# Fitting a minibinder to a RelE/ParE toxin

The surface we are covering lies near the start of the target chain: a short strand and the two helices that follow it, with hydrophobic side chains among charged ones. It belongs to a type II toxin-antitoxin system RelE/ParE family toxin from Chloroflexota.

Here is the target: MPVRVELIPEAVEDLSGYARTGNLPLFVKKLLRLEEVGPDAGLPLGRGLTGWRKIVVGDRDWRIIFTTDPDTTVATVWVIGDRDDAECYDIAQRRVDALAKTQPRAASLAAVMFQISQARKTPKKKR

And here is our starting binder, 91 residues long: GLPPPEDFKLDPKEGRFSARDIAQISRLAEQAREELDEAALRKFYDLLMKFLSALAEAFRSGNPEDVDYNEYMAELQEIIEKGKKKKKKKR

The two are predicted to dock like this:
Amino acid sequence: MPVRVELIPEAVEDLSGYARTGNLPLFVKKLLRLEEVGPDAGLPLGRGLTGWRKIVVGDRDWRIIFTTDPDTTVATVWVIGDRDDAECYDIAQRRVDALAKTQPRAASLAAVMFQISQARKTPKKKR
Amino acid sequence: GLPPPEDFKLDPKEGRFSARDIAQISRLAEQAREELDEAALRKFYDLLMKFLSALAEAFRSGNPEDVDYNEYMAELQEIIEKGKKKKKKKR
Repeated sequence: MPVRVELIPEAVEDLSGYARTGNLPLFVKKLLRLEEVGPDAGLPLGRGLTGWRKIVVGDRDWRIIFTTDPDTTVATVWVIGDRDDAECYDIAQRRVDALAKTQPRAASLAAVMFQISQARKTPKKKR
Repeated sequence: GLPPPEDFKLDPKEGRFSARDIAQISRLAEQAREELDEAALRKFYDLLMKFLSALAEAFRSGNPEDVDYNEYMAELQEIIEKGKKKKKKKR
């Protein structure tokens, strides 16, 4: 199912290093596939990180980290890099938190990410 | 589901790029790789990295208007056009 793919400025800045080494076409190929196929172009980022997905680029060294809106019409790319899944999510969380100060929809996402973070840290409770 | 911000416009002047914007930049970069010598290509990539970094910083600081998207794109294209003229003169 097609989606509109959009990158936050920090993710575009992430690409600048790959531009210098001539690797932009590899990322563009994956971004256009994401646009054509929708979120199934990617894999879940990890257990408990509902809604967060990754696309592997190159020889499995690089990732595009994205989410979609509930109607699956827009995919937002938050992080591009060579970090593992957990590190990419930590970077994404910091970026969402920073944007939440000025972007109302980022504030909504930050709240959901906070709820997920609390659920993952909470030990088994016997209330 | 985690929705992206629906009010968050992904226009470079409003602090975001589309996949189409990245594809345009990549086509310029591929043309630069085909047309430019090593020195000109390095200049092209240095400017491109400067553009992307400036845009990210302007958005982060709440001043997206500090970056003239069209001026950067024009400068990138000019580097390519100058390289084309240099290449044609070698004939």

The binder meets this surface with a loop and two helices. Every structure and effect you will hear about is computed rather than measured. Each round makes its replacements in the running best and is compared with it.

## Round 1: S26L

We begin in the binder's first helix, where S26 rests against target V28. Under S26L, the interface is predicted to become weaker. No reliable pose emerges, perhaps because leucine needs more room than this spot offers. We keep the starting design.

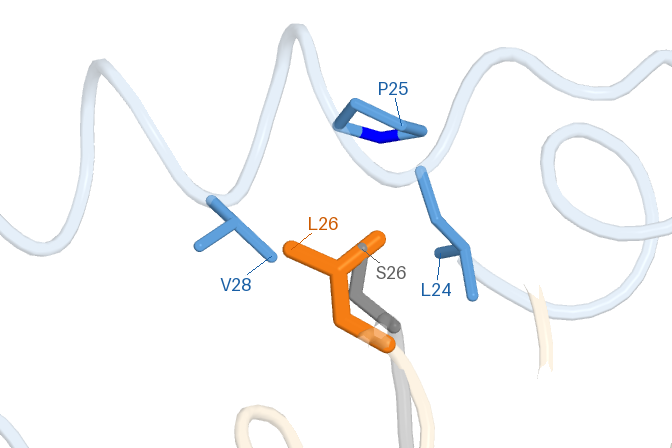
S26L laid onto the earlier pose near target L24, P25 and V28, with the old side chain gray, the new one orange and target residues blue. Each close-up shows one of several predicted models, with close polar atoms joined by dashes; only those that persist from model to model count as bonds in the text.

## Round 2: S26G

Now the same serine, against target V28, becomes glycine. If S26G is tested, it is expected to come out far ahead of the running best.

G26 only grazes target L24, P25 and V28, but the pose shifts. Binder A29 reaches target P25 and binder A56 reaches target V12, while binder Y45 leaves target A19. Removing the side chain probably lets the helices settle closer. We carry S26G forward.

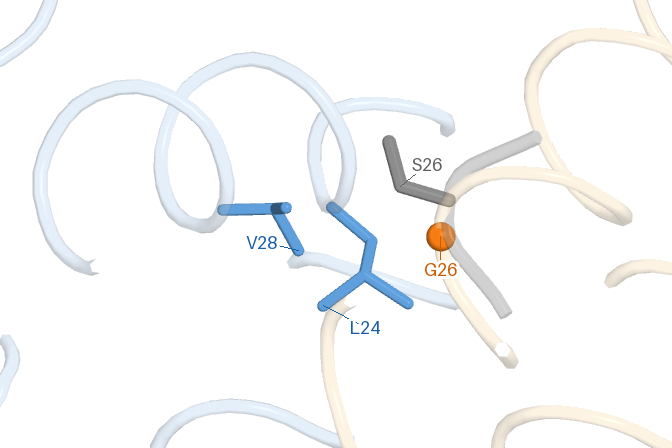
S26G near target L24 and V28, with the old binder laid onto the new pose.

## Round 3: R33Y

Further along that helix, binder R33 just brushes target G22. On this prediction, R33Y would make binding much weaker. The variant has no dependable pose. So light a contact hardly explains the loss, though a rigid ring may fit worse than a flexible arginine.

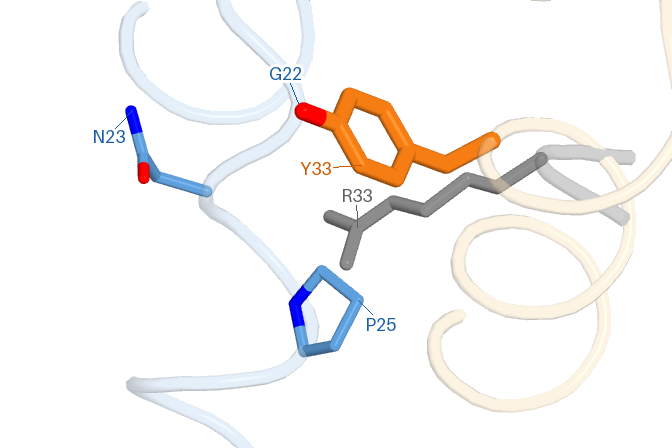
R33Y beside target G22, N23 and P25.

## Round 4: S53Y

In the binder's second helix, S53 hydrogen-bonds to target E13. The predicted verdict on S53Y is a neutral change. Tyrosine lies against E13 instead, and binder R60 gains salt bridges to target E10 and E13. Those gains may offset the lost hydrogen bond. Serine stays.

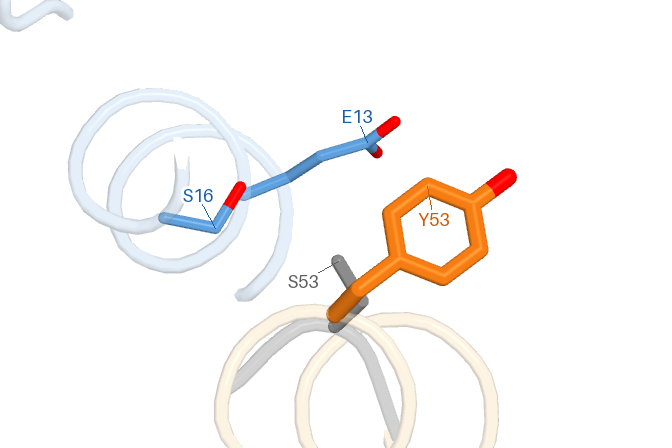
S53Y beside target E13 and S16.

## Round 5: G15L/E30W/Y45E/F59L

Binder G15 has no lasting contact, E30 rests on target P25, Y45 on target R20 and G22, and F59 on target P9. Under G15L/E30W/Y45E/F59L, the modelled interface becomes much weaker.

The new leucine at 15 reaches target L99 and Q103, positions 30 and 59 keep their prolines, and E45 retains only target R20. Binder R60 gains a salt bridge to target E10. These contacts don't explain the drop, and we cannot single out one replacement.

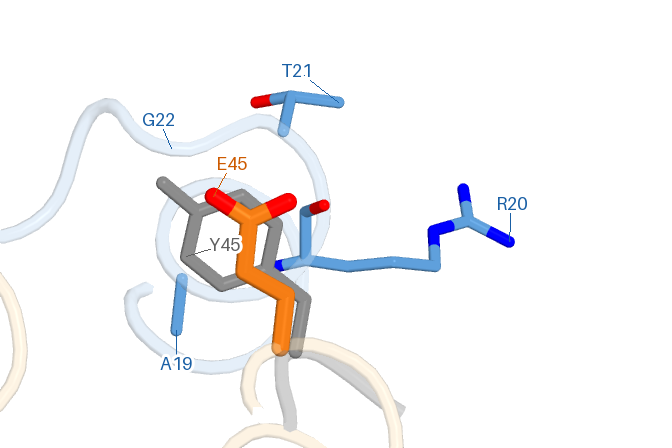
Y45E beside target A19, R20, T21 and G22.

## Round 6: R33F

We return to binder R33 and its light touch on target G22. If R33F is tested, it should fall far behind the running best, by this prediction. Again no pose is trustworthy. Since phenylalanine fares like tyrosine, I suspect the ring or the lost charge, rather than the hydroxyl.

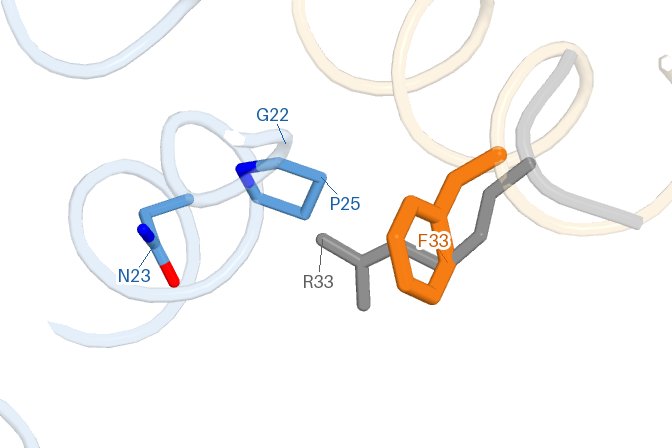
R33F beside target G22, N23 and P25.

## Round 7: L52K

Binder L52, in the second helix, nestles among target V12, L15, S16 and L24. On this prediction, L52K would weaken binding greatly. The complex has no clear arrangement. Lysine would bring a charge into a largely hydrophobic patch, likely giving up water without finding a partner.

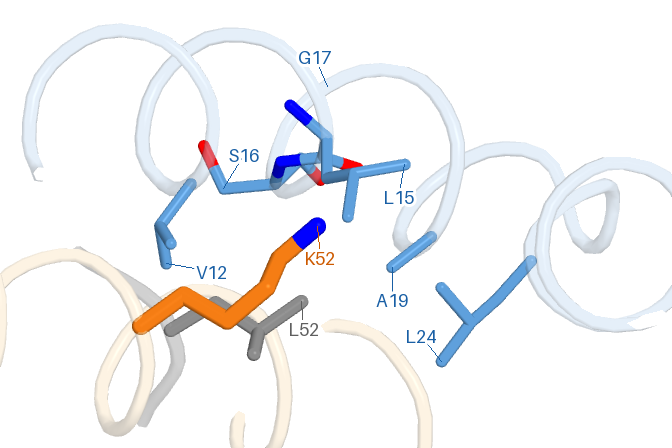
L52K laid onto the earlier pose, among target V12, L15, S16, G17, A19 and L24.

## Round 8: R16L/F17W/I22W/A23I

In the binder's loop, R16 has no steady partner and F17 touches target V12. In its first helix, I22 skims target L7, L15, L24 and V28, and A23 meets target L32. In sum, R16L/F17W/I22W/A23I is a large predicted setback.

No convincing pose remains. Three side chains grow at once, so crowding is plausible, but the blame cannot be divided.

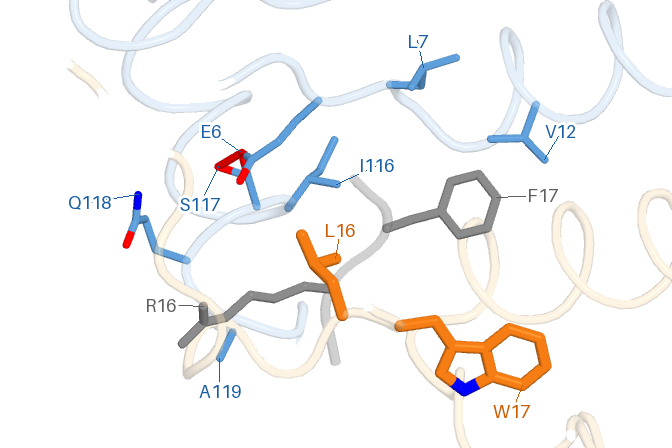
R16L/F17W laid onto the earlier pose, near target E6, L7, V12 and I116 to A119.

## Round 9: E30L

Binder E30 lies against target P25. Under E30L, the interface is expected to be neither stronger nor weaker. Leucine makes the same contact, which suggests that the proline needs only some carbon to lean on. We keep glutamate.

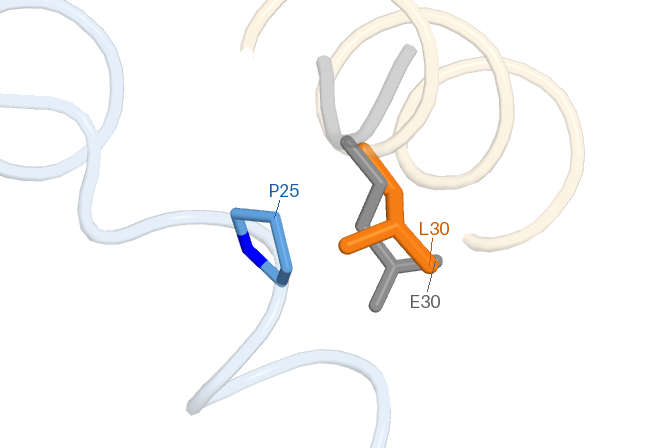
E30L beside target P25.

## Round 10: R60Y

Binder R60, in the second helix, touches target P9. If R60Y is tested, it is predicted to trail the running best. The pose shifts, and tyrosine rests on target E10. Arginine probably suits this acidic neighbourhood better, as it forms salt bridges here in some other models.

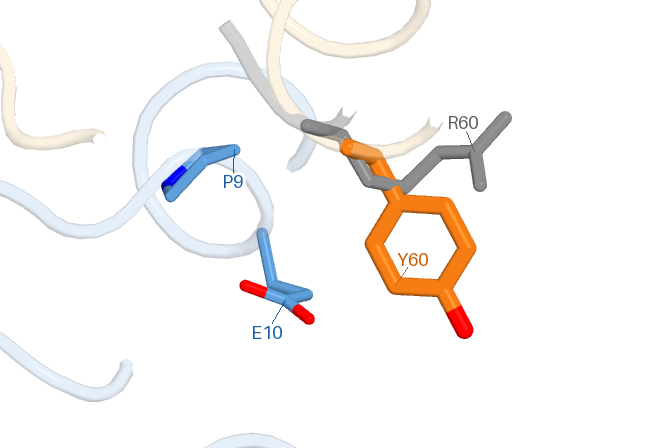
R60Y beside target P9 and E10.

## Round 11: F17V/I22M/M49S/L52Y

Binder F17 touches target V12, and I22 skims target L7, L15, L24 and V28. Binder M49 lies on target S16 and R20, and L52 on target V12, L15, S16 and L24. On this prediction, F17V/I22M/M49S/L52Y would make binding weaker.

V17 keeps its contact and adds a backbone hydrogen bond to target L7, M22 meets target L7 and L15, and S49 hydrogen-bonds to the target's S16 backbone. Y52 trades target L15 for A19, and binder L55 reaches target V12. Tyrosine may fit that patch less well, but nothing here isolates it.

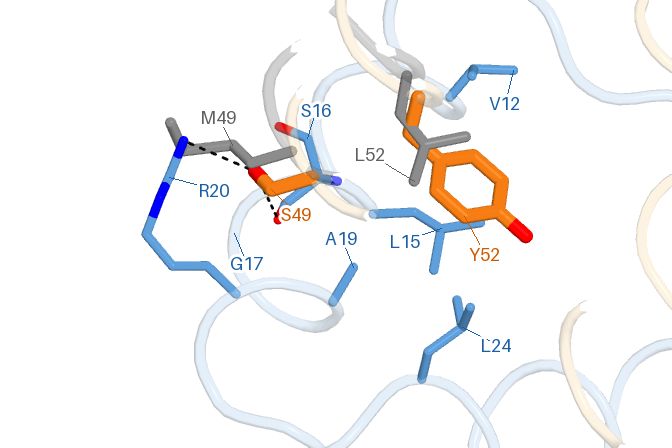
L52Y/M49S among target V12, L15, S16, G17, A19, R20 and L24.

## Round 12: A56R

Binder A56 sits against target P9, V12 and E13. For A56R, the computed result is a major setback. No pose can be relied on. Arginine might pair with E13 in principle, but there seems to be no space for it.

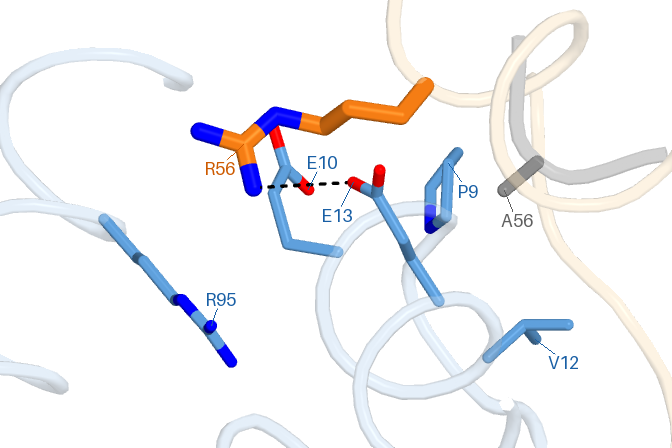
A56R near target P9, E10, V12, E13 and R95.

## Round 13: R16E

Binder R16 has no steady contact in the running best, although it forms a salt bridge with target E6 in the starting design. Under R16E, the interface is predicted to become far weaker. The binder finds no settled position. Reversing the charge plausibly turns attraction to E6 into repulsion.

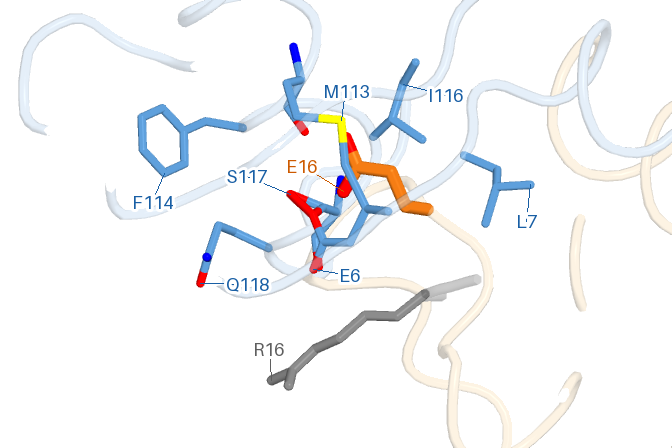
R16E laid onto the earlier pose, near target E6, L7, M113, F114 and I116 to Q118.

## Round 14: F59L

Binder F59 rests on target P9. If F59L is tested alone, we expect it to finish well behind the running best. Its pose is uncertain. Aromatic rings stack well against proline, and leucine may be a poor substitute. This replacement could also account for much of the loss in round 5.

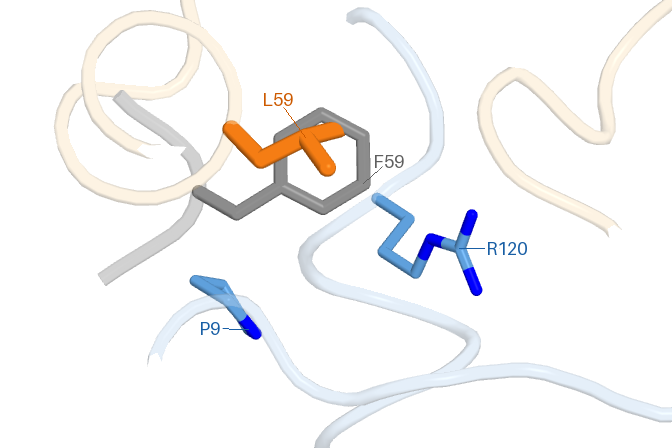
F59L near target P9 and R120.

## Round 15: A56V

Back to binder A56, against target P9, V12 and E13. On this prediction, A56V would leave binding much weaker. Once more there is no credible pose. Even a modest, uncharged enlargement is costly, pointing to a tight fit, though valine also suits helices less well than alanine.

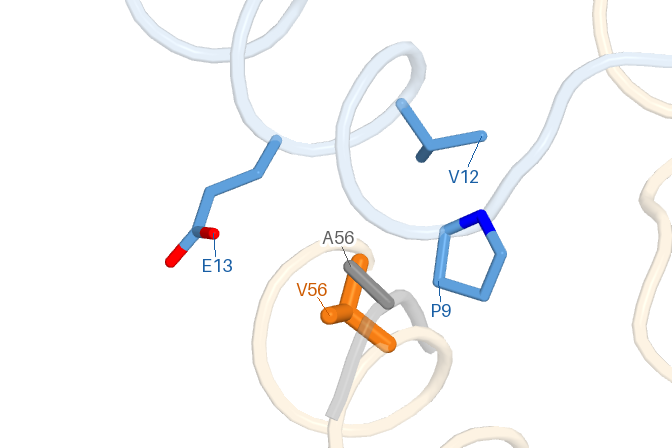
A56V beside target P9, V12 and E13.

## Round 16: F17M

In the binder's loop, F17 touches target V12. The predicted verdict on F17M is an improvement.

Methionine keeps that contact, and its backbone hydrogen-bonds to target L7. Binder I22 also packs against target L7, and binder F8 reaches target W78. A flexible hydrophobic chain may help the loop lie along the strand, although that hydrogen bond also appears with valine and in the starting design. F17M joins the running best.

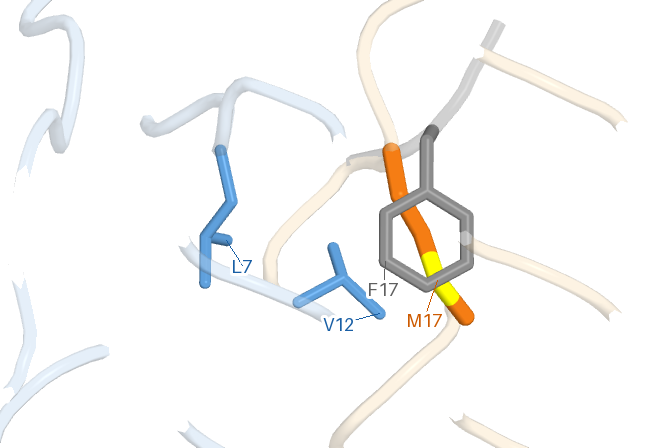
F17M beside target L7 and V12.

## Round 17: R16Q/I25F/G26A/A29G

Binder R16 now touches target L7 and forms a salt bridge with target E6. Binder I25 grazes target L24, G26 grazes target L24, P25 and V28, and A29 rests on target P25. Under R16Q/I25F/G26A/A29G, the computed interface becomes weaker.

The pose shifts. Q16 touches target E6 and I8 without a salt bridge, A26 presses on target L24 and V28, and F25 and G29 lack steady contacts. Binder R20 gains target E35, while binder P5 and F8 lose contacts. The missing charge and added bulk at 26 are both suspects, given earlier rounds.

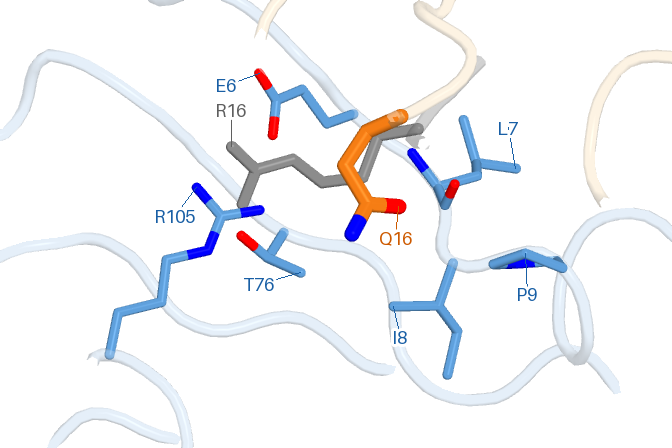
R16Q near target E6, L7, I8, P9, T76 and R105.

## Round 18: A29Q

Binder A29 rests on target P25. If A29Q is tested, it is expected to land behind the running best.

Glutamine hydrogen-bonds to the backbone of target A19, N23 and L24. But binder L48 and L52 lose target L24, and binder I22 loses target L7. The new bonds seem to cost more in hydrophobic packing than they return.

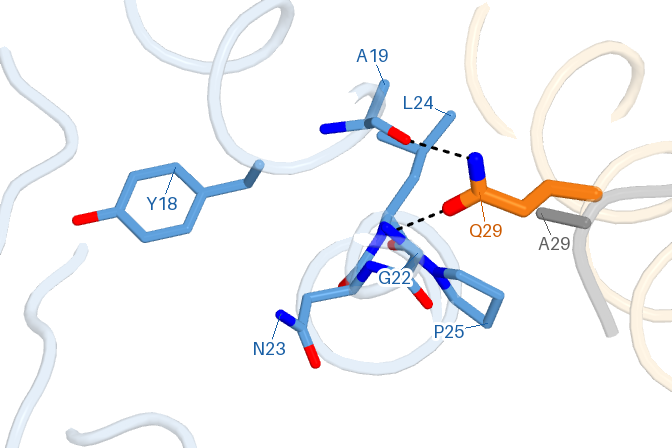
A29Q among target Y18, A19, G22, N23, L24 and P25.

## Round 19: E14T/S18T/Y45N/M49S

In the binder's loop, E14 brushes target Q103, and S18 brushes target V5, E6 and L7. In its second helix, Y45 lies on target R20 and G22, and M49 on target S16 and R20. On this prediction, E14T/S18T/Y45N/M49S would make binding stronger.

T14 has no steady partner, and T18 only skims the strand. N45 and S49 both touch target R20, and S49 hydrogen-bonds to the target's S16 backbone. Binder A19, R20 and R33 gain target L31, E35 and P25 respectively, while binder P5, F8 and I22 each lose a contact.

Smaller polar side chains may seat the helix better. Still, M49S also appears in round 11's setback, and no replacement earns the credit alone. We keep all four.

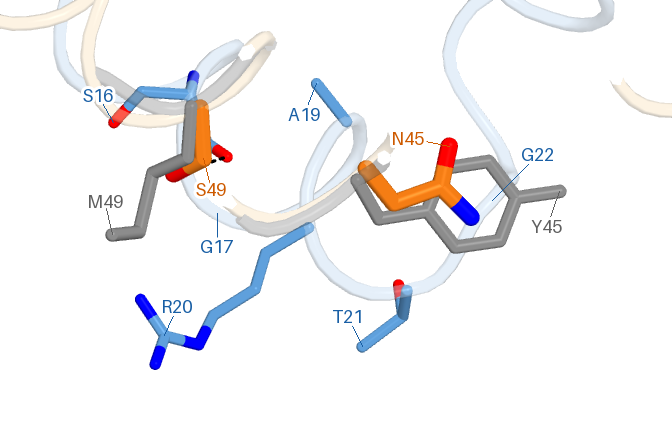
Y45N/M49S beside target S16, G17, A19, R20, T21 and G22.

## What this target wants

The best design carries E14T/F17M/S18T/S26G/Y45N/M49S. Its interface is confidently modelled, and it is predicted to bind far better than the start.

Here is its sequence: GLPPPEDFKLDPKTGRMTARDIAQIGRLAEQAREELDEAALRKFNDLLSKFLSALAEAFRSGNPEDVDYNEYMAELQEIIEKGKKKKKKKR

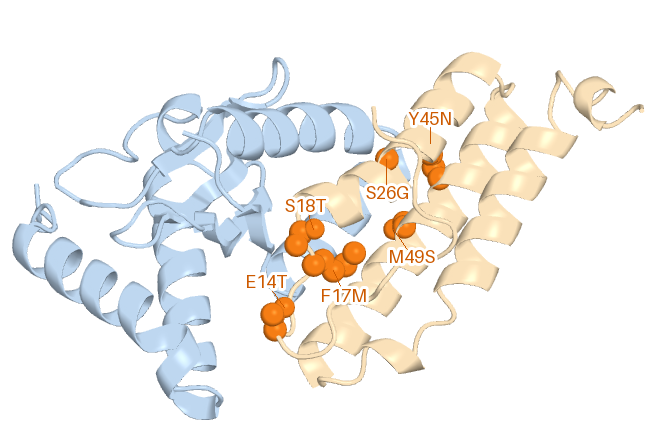
The final complex, with the target pale blue, the binder pale orange and side chains that differ from the start as orange spheres.

The predictions favor small residues where the binder's helices come closest: glycine at 26, and alanine at 29 and 56. They favor hydrophobic packing, with binder L52 against target L15 and L24, F59 on target P9, and M17 on target V12. Along the target's strand, binder M17 and A19 supply backbone hydrogen bonds to L7 and V5.

Around that core, the models pair opposite charges: binder D11, R16, R20 and D46 with target R4, E6, E35 and R20 respectively. Small polar residues at binder 45 and 49 are favored as part of a group, while 30 and 53 each tolerate the replacement tried alone.

What the predictions tell us to avoid in the binder is bulk at 26, 29 or 56, a charge at 52, an acid at 16, rings at 33 or 60, and loss of the ring at 59.